# Swaps in a minibinder against a YlbF family regulator

A tyrosine was the lone aromatic residue in the binding site on this YlbF family regulator from Clostridia, set on a largely helical surface that mixed aliphatic and polar side chains. The binder was a 66-residue minibinder that met it with two helices. All structures and changes in binding were computed, not measured.

Target sequence: MHNVFAKTRELADAIMQSEIYHQMRAAEEKAMKNPEASAILGEYMEAKGAVEMLLQSGDPDPAALKELSEKMDNCQERLQLIDEIVQLTQTREAFGNLIGQINQLLRFIVSGQVDDGGCGGSCDSCGSCDSCGGCSH

Starting binder: SPRLRYAYFIFLNQGKYKGERRRLRRALREAERRGDPEAAKETLIAILRLMLRSDEEAEREFRSEQ

Here is the predicted structure of the unmutated complex.
Amino acid sequence: MHNVFAKTRELADAIMQSEIYHQMRAAEEKAMKNPEASAILGEYMEAKGAVEMLLQSGDPDPAALKELSEKMDNCQERLQLIDEIVQLTQTREAFGNLIGQINQLLRFIVSGQVDDGGCGGSCDSCGSCDSCGGCSH
Amino acid sequence: SPRLRYAYFIFLNQGKYKGERRRLRRALREAERRGDPEAAKETLIAILRLMLRSDEEAEREFRSEQ
Repeated sequence: MHNVFAKTRELADAIMQSEIYHQMRAAEEKAMKNPEASAILGEYMEAKGAVEMLLQSGDPDPAALKELSEKMDNCQERLQLIDEIVQLTQTREAFGNLIGQINQLLRFIVSGQVDDGGCGGSCDSCGSCDSCGGCSH
Repeated sequence: SPRLRYAYFIFLNQGKYKGERRRLRRALREAERRGDPEAAKETLIAILRLMLRSDEEAEREFRSEQ
């Protein structure tokens, strides 16, 4: 048991020293320093707060809902035009793929499939990973 | 700042549901095109509730990382 934890810590250290981890952390710092991105996120969060209050009213005005929804969409579209946000999205996806590969190996051990490397776990059906629960890291 | 990190975390989690939001947006446009205001309102609320559920999920995950 102590050896398993020691090797797990070594794996975590290797992950944190990887190029993709550093690229992701650097992209996070650049995104947080971009004032245009920060302003658009503020607009998004403001519109989101207004939606929360409007939906609590019980009979929300559809014109108000539509206007707020379009503002949130506009914010998302504008953010995706900013290079630092695109890089952040891409590097987090790449890091997620690394973590997914590690988890797939670990799942192979738990499933008891040691002879052919085939994985029949339900998380493998996450071809549309945008909505896959439990495997989307 | 912590608030900016939180906002980015919320925004990035919305990407998990991009496909479902797009499907609902199509349904909304179809309801509007055929002049069905009840369906349009219900679909619009569904879109917004999906976005709020994504944010609640992200908020729980963000707190566990803090």

Each candidate was made from the incumbent, the best design up to that point, and every swap was in the binder.

## Lysine 41 to asparagine, leucine 52 to methionine

On helix 2, Lys41 formed a salt bridge with target Asp59 and touched Pro60 and Pro62, while Leu52 lay against target Lys48 and Glu52. The swaps were expected to leave the complex about as stable, and the starting design stayed.

Asn41 only grazed target Pro62, and Met52 only grazed target Glu52. New contacts elsewhere, including binder Ile10 against target Met45, may have offset the losses.

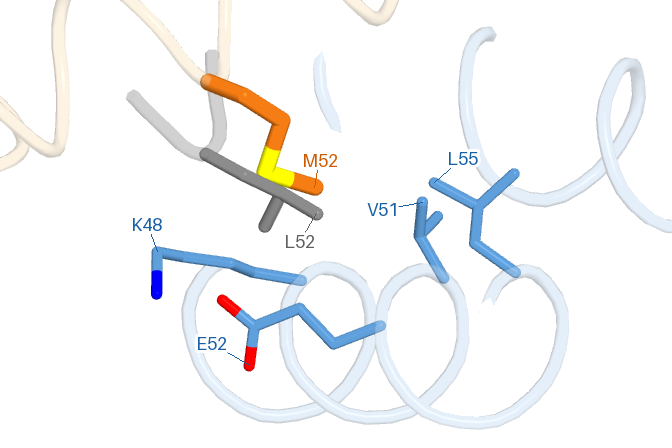
Leucine 52 to methionine near target Lys48, Val51, Glu52 and Leu55, with the old side chain gray, the new one orange and target residues blue. Dashes in these pictures mark polar contacts in a single prediction; the text counts only contacts that most of the models share.

## Tyrosine 6 to tryptophan

Tyr6, on helix 1, rested on target Met45. Relative to the incumbent, tryptophan made an equivalent predicted binder and was not kept. The larger ring met the same methionine, suggesting that either aromatic could cover it.

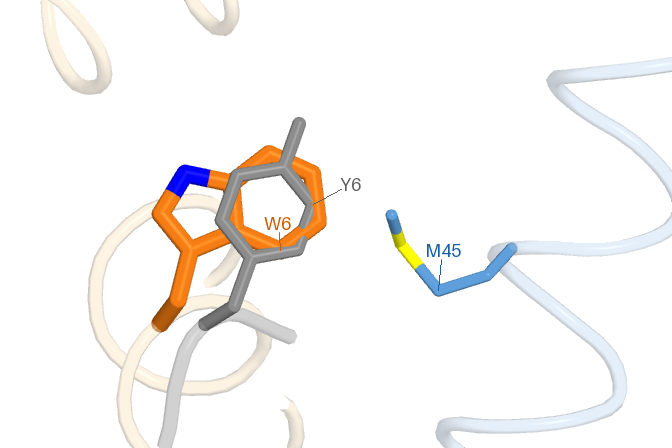
Tyrosine 6 to tryptophan beside target Met45.

## Leucine 4 to arginine, glutamate 61 to histidine

Leu4 on helix 1 touched target Ser38, and Glu61 on helix 2 had no lasting target partner. Evaluated together, the swaps gave a binder predicted to be about as tight as the incumbent, which stayed.

Arg4 hydrogen-bonded to target Ser38 and the Met32 backbone, while His61 remained unengaged. Bonds like these may gain little over bonds to water.

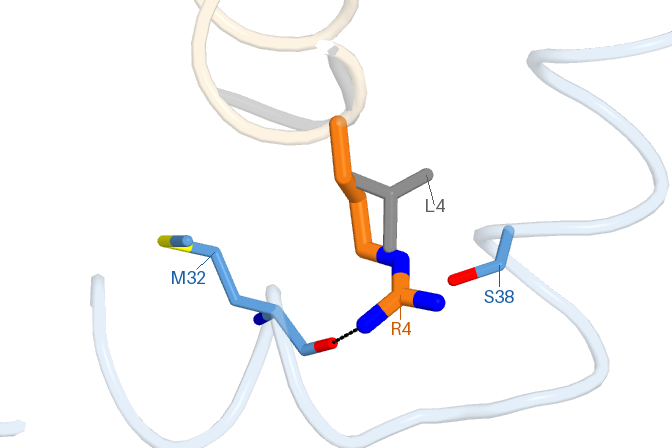
Leucine 4 to arginine with target Met32 and Ser38.

## Phenylalanine 11 to methionine, arginine 25 to leucine

On helix 1, Phe11 sat among target Leu41, Gln76, Leu79 and Ile85, and Arg25 bonded to target Ser69 and Asp73. The pair was expected to leave binding essentially unchanged and was set aside.

Flexible Met11 occupied much the same patch. Leu25 could not form the salt bridge to target Asp73, but binder Arg21 took it up, which probably cushioned the loss.

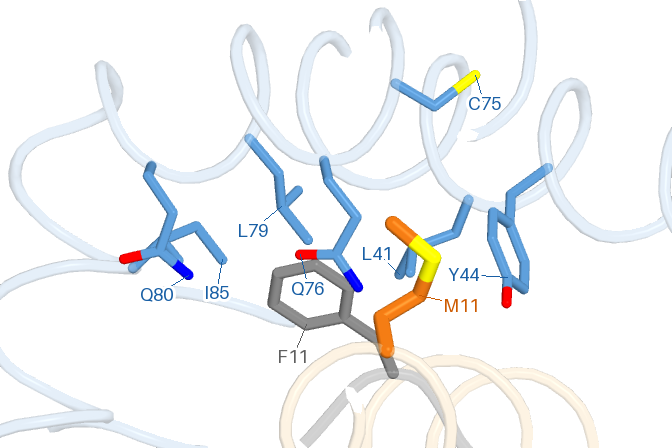
Phenylalanine 11 to methionine among target Leu41, Tyr44, Cys75, Gln76 and Leu79.

## Phenylalanine 9 to arginine, glycine 15 to arginine

On helix 1, Phe9 brushed target Arg92, and Gly15 made no persistent contact. Relative to the incumbent, the arginines made a better predicted binder, and both were carried forward.

Arg15 hydrogen-bonded to target Gln80 and lay against Thr89, whereas Arg9 came close to the like charge of target Arg92. The added reach at position 15 seemed the likelier benefit, although neither swap was tried alone.

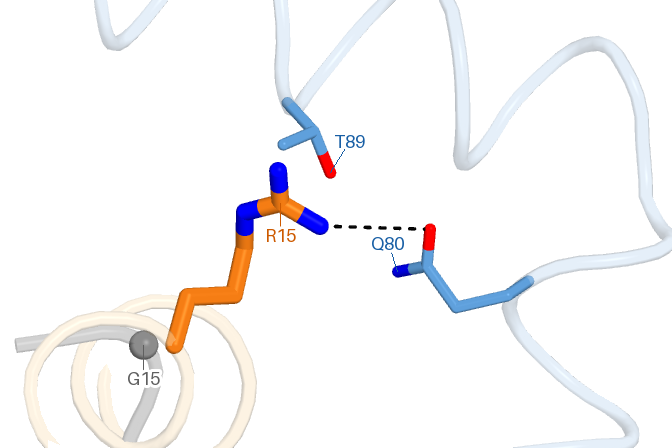
Glycine 15 to arginine with target Gln80 and Thr89.

## Methionine 51 to phenylalanine

Met51, on helix 2, contacted target Tyr44 and Met72. This swap was evaluated alone, and the resulting binder was predicted to be tighter than the incumbent, which it replaced.

Phe51 kept both partners and added target Asp73. Binder Gln14 and Asp55 also settled against target Tyr44, and Gln14 bonded to target Gln76. The rigid ring probably filled the space beside the tyrosine more fully and helped seat its neighbors.

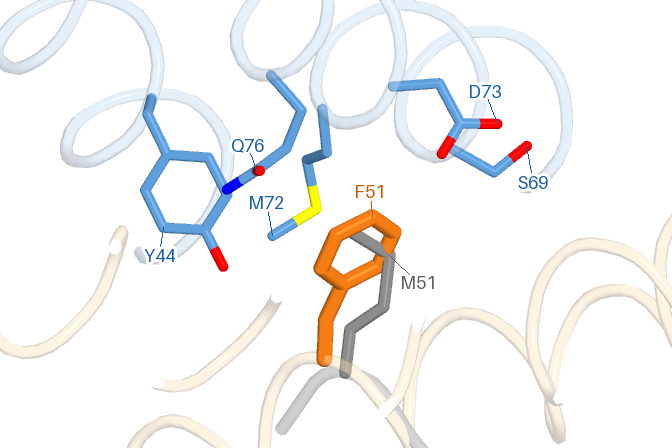
Methionine 51 to phenylalanine with target Tyr44, Met72 and Asp73.

## Leucine 4 to phenylalanine, glutamate 65 to proline

Leu4 now touched target Met32 and Ser38, while Glu65, at the end of helix 2, skimmed target Arg92. The swaps were expected neither to strengthen nor to weaken the complex, and were dropped.

Phe4 spread over target Ala31, Met32, Leu41 and Leu88, and Pro65 found no partner. Binder Tyr8 shifted from target Ala31 to Thr89, so contacts seemed to have been traded for little net gain.

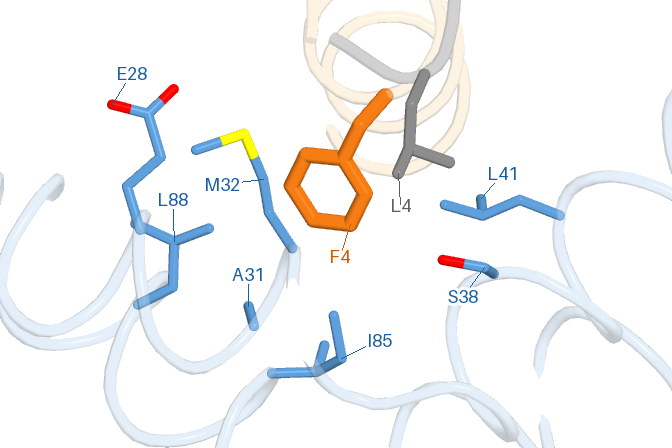
Leucine 4 to phenylalanine with target Ala31, Met32, Leu41 and Leu88.

## Tyrosine 8 to leucine, arginine 15 to lysine

Tyr8, on helix 1, bonded to the backbone of target Ala31 within a hydrophobic patch of Met32, Leu41, Ile85 and Leu88. Arg15 engaged target Gln80 and Thr89. Against the incumbent, the swaps made an equivalent binder in the prediction and were not adopted.

Leu8 retained target Leu41 and Leu88, and Lys15 retained target Thr89. New salt bridges from binder Arg5 and Arg9 to target Glu29 and Glu28 may have balanced the lost hydrogen bonds.

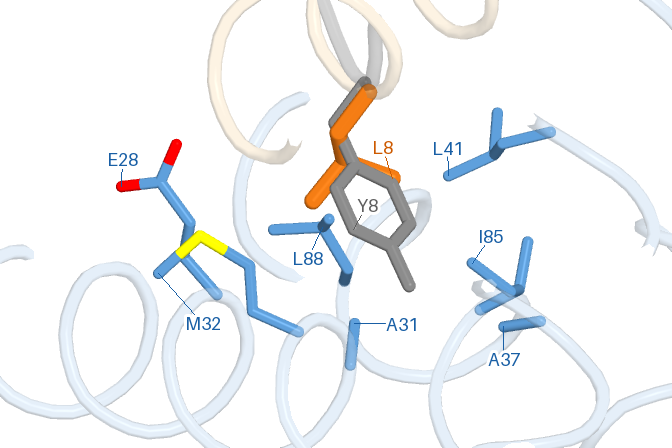
Tyrosine 8 to leucine with target Ala31, Met32, Leu41 and Leu88.

## Leucine 12 to glutamate

Leu12, on helix 1, leaned on target Leu88 and Arg92. With glutamate under evaluation, the binder was computed to be as tight as the incumbent, so leucine stayed. Glu12 formed a salt bridge with target Arg92 but left Leu88, apparently an even exchange of hydrophobic contact for charge pairing.

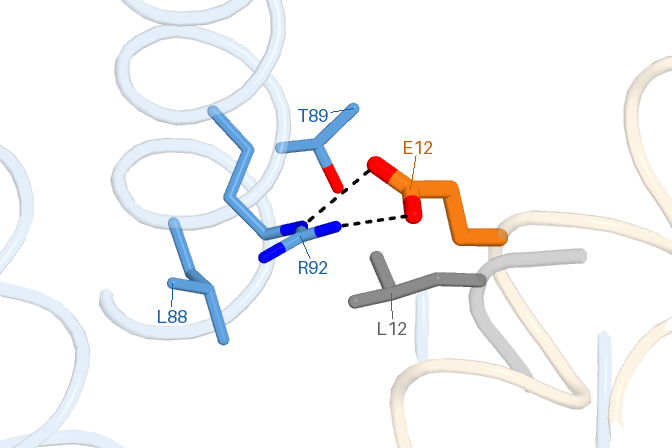
Leucine 12 to glutamate with target Leu88, Thr89 and Arg92.

## Alanine 7 to phenylalanine, tyrosine 8 to methionine

Ala7 touched target Leu41, next to binder Tyr8 in the hydrophobic patch. These helix 1 swaps were expected to leave affinity about the same, and the incumbent held.

Phe7 reached target Met45 as well, and Met8 covered the tyrosine's partners without its hydrogen bond. That bond appeared dispensable, at least with Phe7 present.

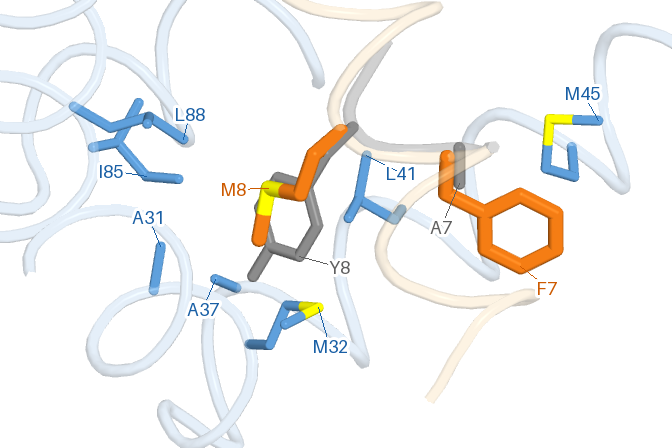
Alanine 7 to phenylalanine and tyrosine 8 to methionine with target Met32, Leu41, Met45 and Leu88.

## Leucine 44 to glutamate

Binder Leu44, on helix 2, lay along target Leu65 and Lys66. Compared with the incumbent, the swap made an equivalent modelled binder and was not retained. Glu44 preserved both contacts and hydrogen-bonded to target Ser69, perhaps just repaying the cost of drawing a charge partly out of water.

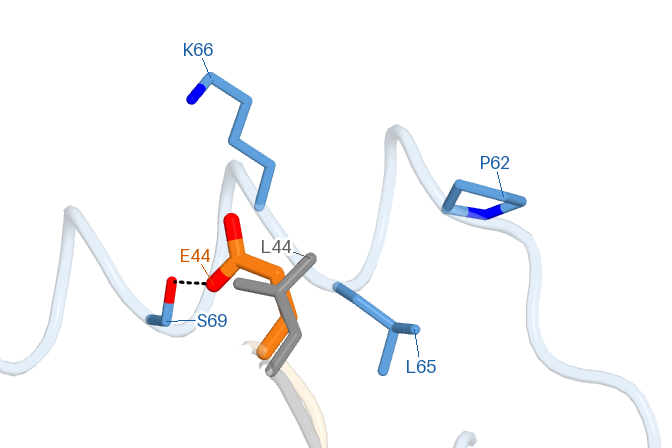
Leucine 44 to glutamate with target Leu65, Lys66 and Ser69.

## Phenylalanine 51 to leucine, glutamate 65 to arginine

Phe51 pressed against target Tyr44, Met72 and Asp73, while Glu65 scarcely reached target Arg92. When this pair was evaluated, the binder was predicted to be looser than the incumbent and was discarded.

Leu51 held only target Met72, Arg65 had no stable partner, and binder Asp55 lost its packing against target Tyr44. Removal of the ring was the likelier cause, given the earlier single swap at position 51.

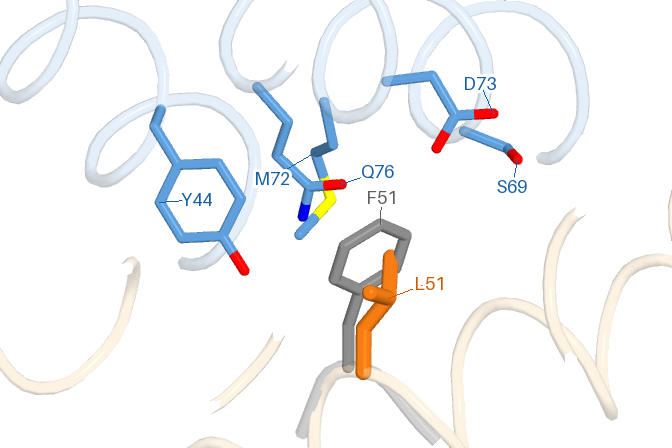
Phenylalanine 51 to leucine with target Tyr44, Met72 and Asp73.

## Tyrosine 8 to phenylalanine, arginine 15 to histidine

Tyr8 hydrogen-bonded to the target's Ala31 backbone, and Arg15 to target Gln80. The swaps were expected to leave the complex's strength unchanged and went no further.

Phe8 covered the same hydrophobic patch plus target Ala37, and His15 rested on target Thr89. Both hydrogen bonds were gone, again suggesting that neither was essential.

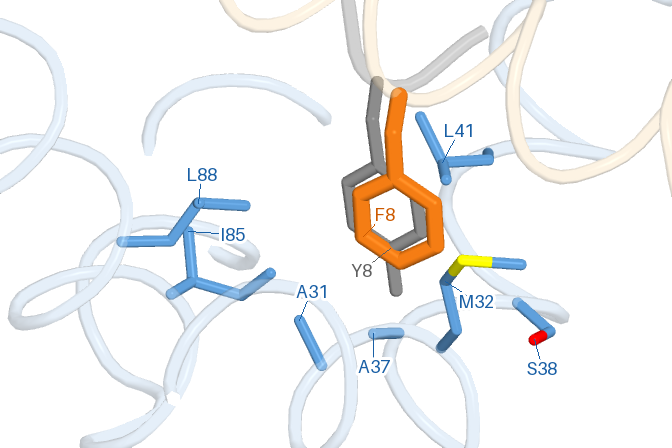
Tyrosine 8 to phenylalanine with target Ala31, Met32, Ala37 and Leu41.

## Phenylalanine 11 to tryptophan

Phe11 now contacted target Gln76, Leu79, Gln80 and Ile85. Relative to the incumbent, tryptophan gave equivalent predicted binding, and phenylalanine remained.

Trp11 kept those partners and added hydrogen bonding to target Gln76, but binder Tyr8 lost target Ala31 and Leu41. The larger ring's gains may have come at its neighbor's expense.

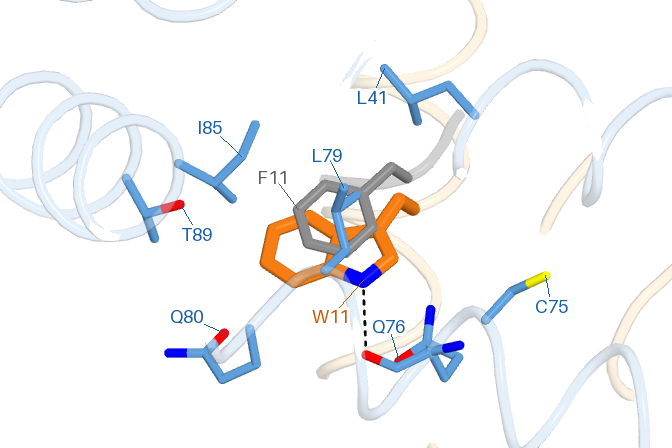
Phenylalanine 11 to tryptophan with target Gln76, Leu79, Gln80 and Ile85.

## Leucine 4 to alanine, arginine 15 to methionine

Leu4 met target Met32 and Ser38, and Arg15 met target Gln80 and Thr89. On evaluation, the candidate was predicted to bind as tightly as the incumbent, which stayed.

Ala4 still touched target Met32, and Met15 lay against target Gln80. Binder Lys18 supplied a hydrogen bond to that glutamine, possibly standing in for the arginine.

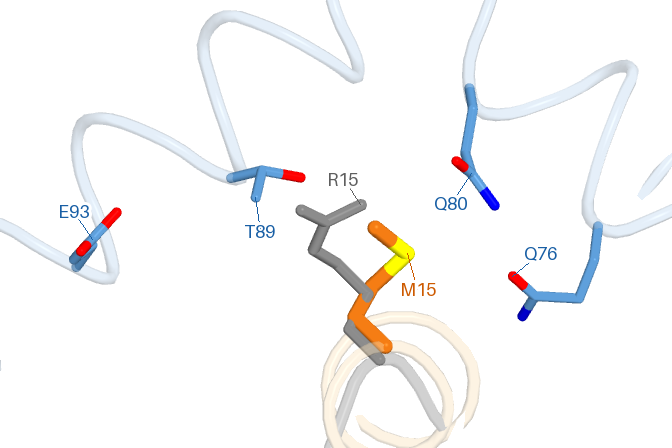
Arginine 15 to methionine with target Gln80 and Thr89.

## Tyrosine 8 to methionine, leucine 52 to tyrosine

Tyr8 occupied the patch around target Leu41, and Leu52 touched target Lys48, Val51 and Glu52. The swaps were expected to weaken the complex and were rejected.

Met8 kept the tyrosine's packing. Tyr52 exchanged target Lys48 for Leu55, and binder Gln14 lost its hydrogen bonds to target Tyr44 and Gln76. Since Met8 had been tolerated alongside Phe7, suspicion fell on the bulky Tyr52, though it was never isolated.

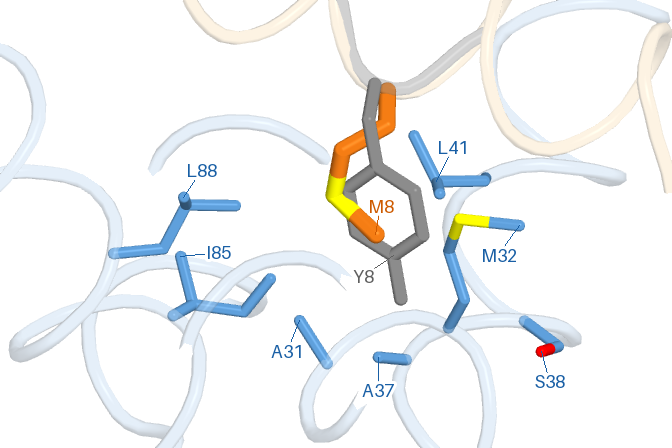
Tyrosine 8 to methionine with target Ala31, Met32, Leu41, Ile85 and Leu88.

## Alanine 7 to glycine, tyrosine 8 to leucine

Ala7 and Tyr8 shared target Leu41, with the tyrosine spanning the surrounding patch. Relative to the incumbent, the swaps made a better predicted binder, and both were carried forward.

Gly7 only skimmed target Leu41 and Met45, while Leu8 fitted against target Ala31, Leu41 and Leu88. Binder Arg5 gained a salt bridge to target Glu29, and binder Arg15 lost its bond to target Gln80. Smaller residues may have let helix 1 settle more comfortably, but the contacts did not clearly explain the gain. Leu8 had only tied when paired with Lys15, so neither swap could be credited alone.

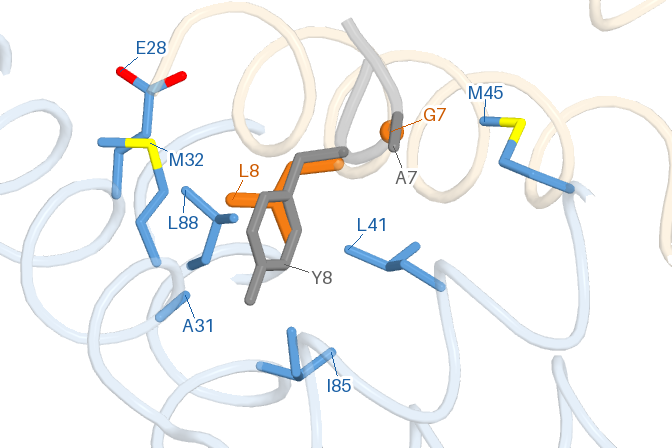
Alanine 7 to glycine and tyrosine 8 to leucine with target Ala31, Leu41, Met45 and Leu88.

## Arginine 3 to tyrosine, aspartate 55 to alanine

Arg3 on helix 1 had no regular target contact. Asp55 on helix 2 hydrogen-bonded to target Tyr44 and formed a salt bridge with Lys48. Evaluated jointly, the swaps gave a binder predicted to be as tight as the incumbent, and were not kept.

Tyr3 reached target Met45, and Ala55 still touched target Lys48. Added packing along helix 1 may have compensated for the lost polar bonds.

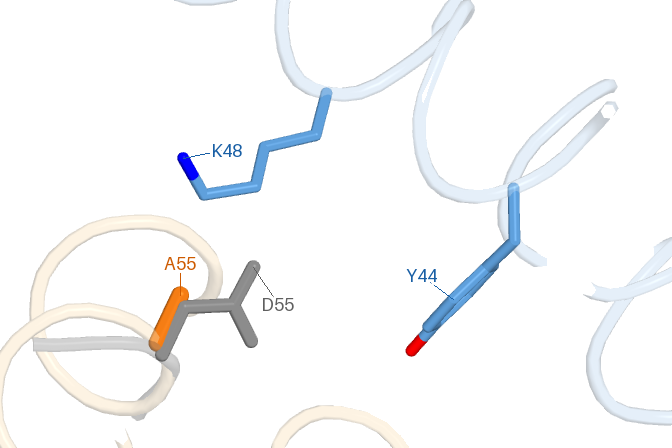
Aspartate 55 to alanine with target Tyr44 and Lys48.

## The resulting design

The best design overall combined alanine 7 to glycine, tyrosine 8 to leucine, phenylalanine 9 to arginine, glycine 15 to arginine and methionine 51 to phenylalanine. It was predicted to bind far better than the starting design, and its interface was modelled with confidence.

Final binder: SPRLRYGLRIFLNQRKYKGERRRLRRALREAERRGDPEAAKETLIAILRLFLRSDEEAEREFRSEQ

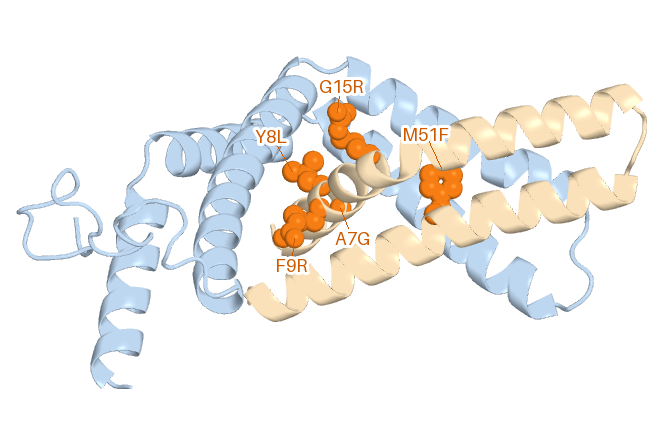
The whole final complex, with the target pale blue, the binder pale orange and side chains that differ from the start as orange spheres.

## What the predictions favored for this target

The clearest preference was for an aromatic ring at binder position 51, against target Tyr44 and Met72. Phenylalanine improved on methionine, and the candidate carrying leucine fell behind. Nearby, binder Gln14 and Asp55 offered hydrogen bonds to the same tyrosine, although their loss could be offset.

On helix 1, the predictions favored Gly7 together with a hydrophobic Leu8 at the patch around target Leu41 and Leu88. Position 11 suited large nonpolar side chains against target Leu79. Arg9 and Arg15 were favored as a pair, with position 15 also accepting other side chains long enough to reach target Gln80 or Thr89.

On helix 2, aliphatic Leu44, Ile45 and Leu48 covered target Leu65, though position 44 tolerated glutamate. Complementary charges completed the interface, with binder Arg5 facing target Glu28 and Glu29, and binder Arg25, Glu32 and Lys41 facing target Asp73, Lys66 and Asp59, respectively.

The predictions argued against giving up the ring at position 51 and, less certainly, against tyrosine at position 52. They also gave little reason to enlarge aromatics that already fitted, or to pursue an extra hydrogen bond or salt bridge at the cost of existing packing.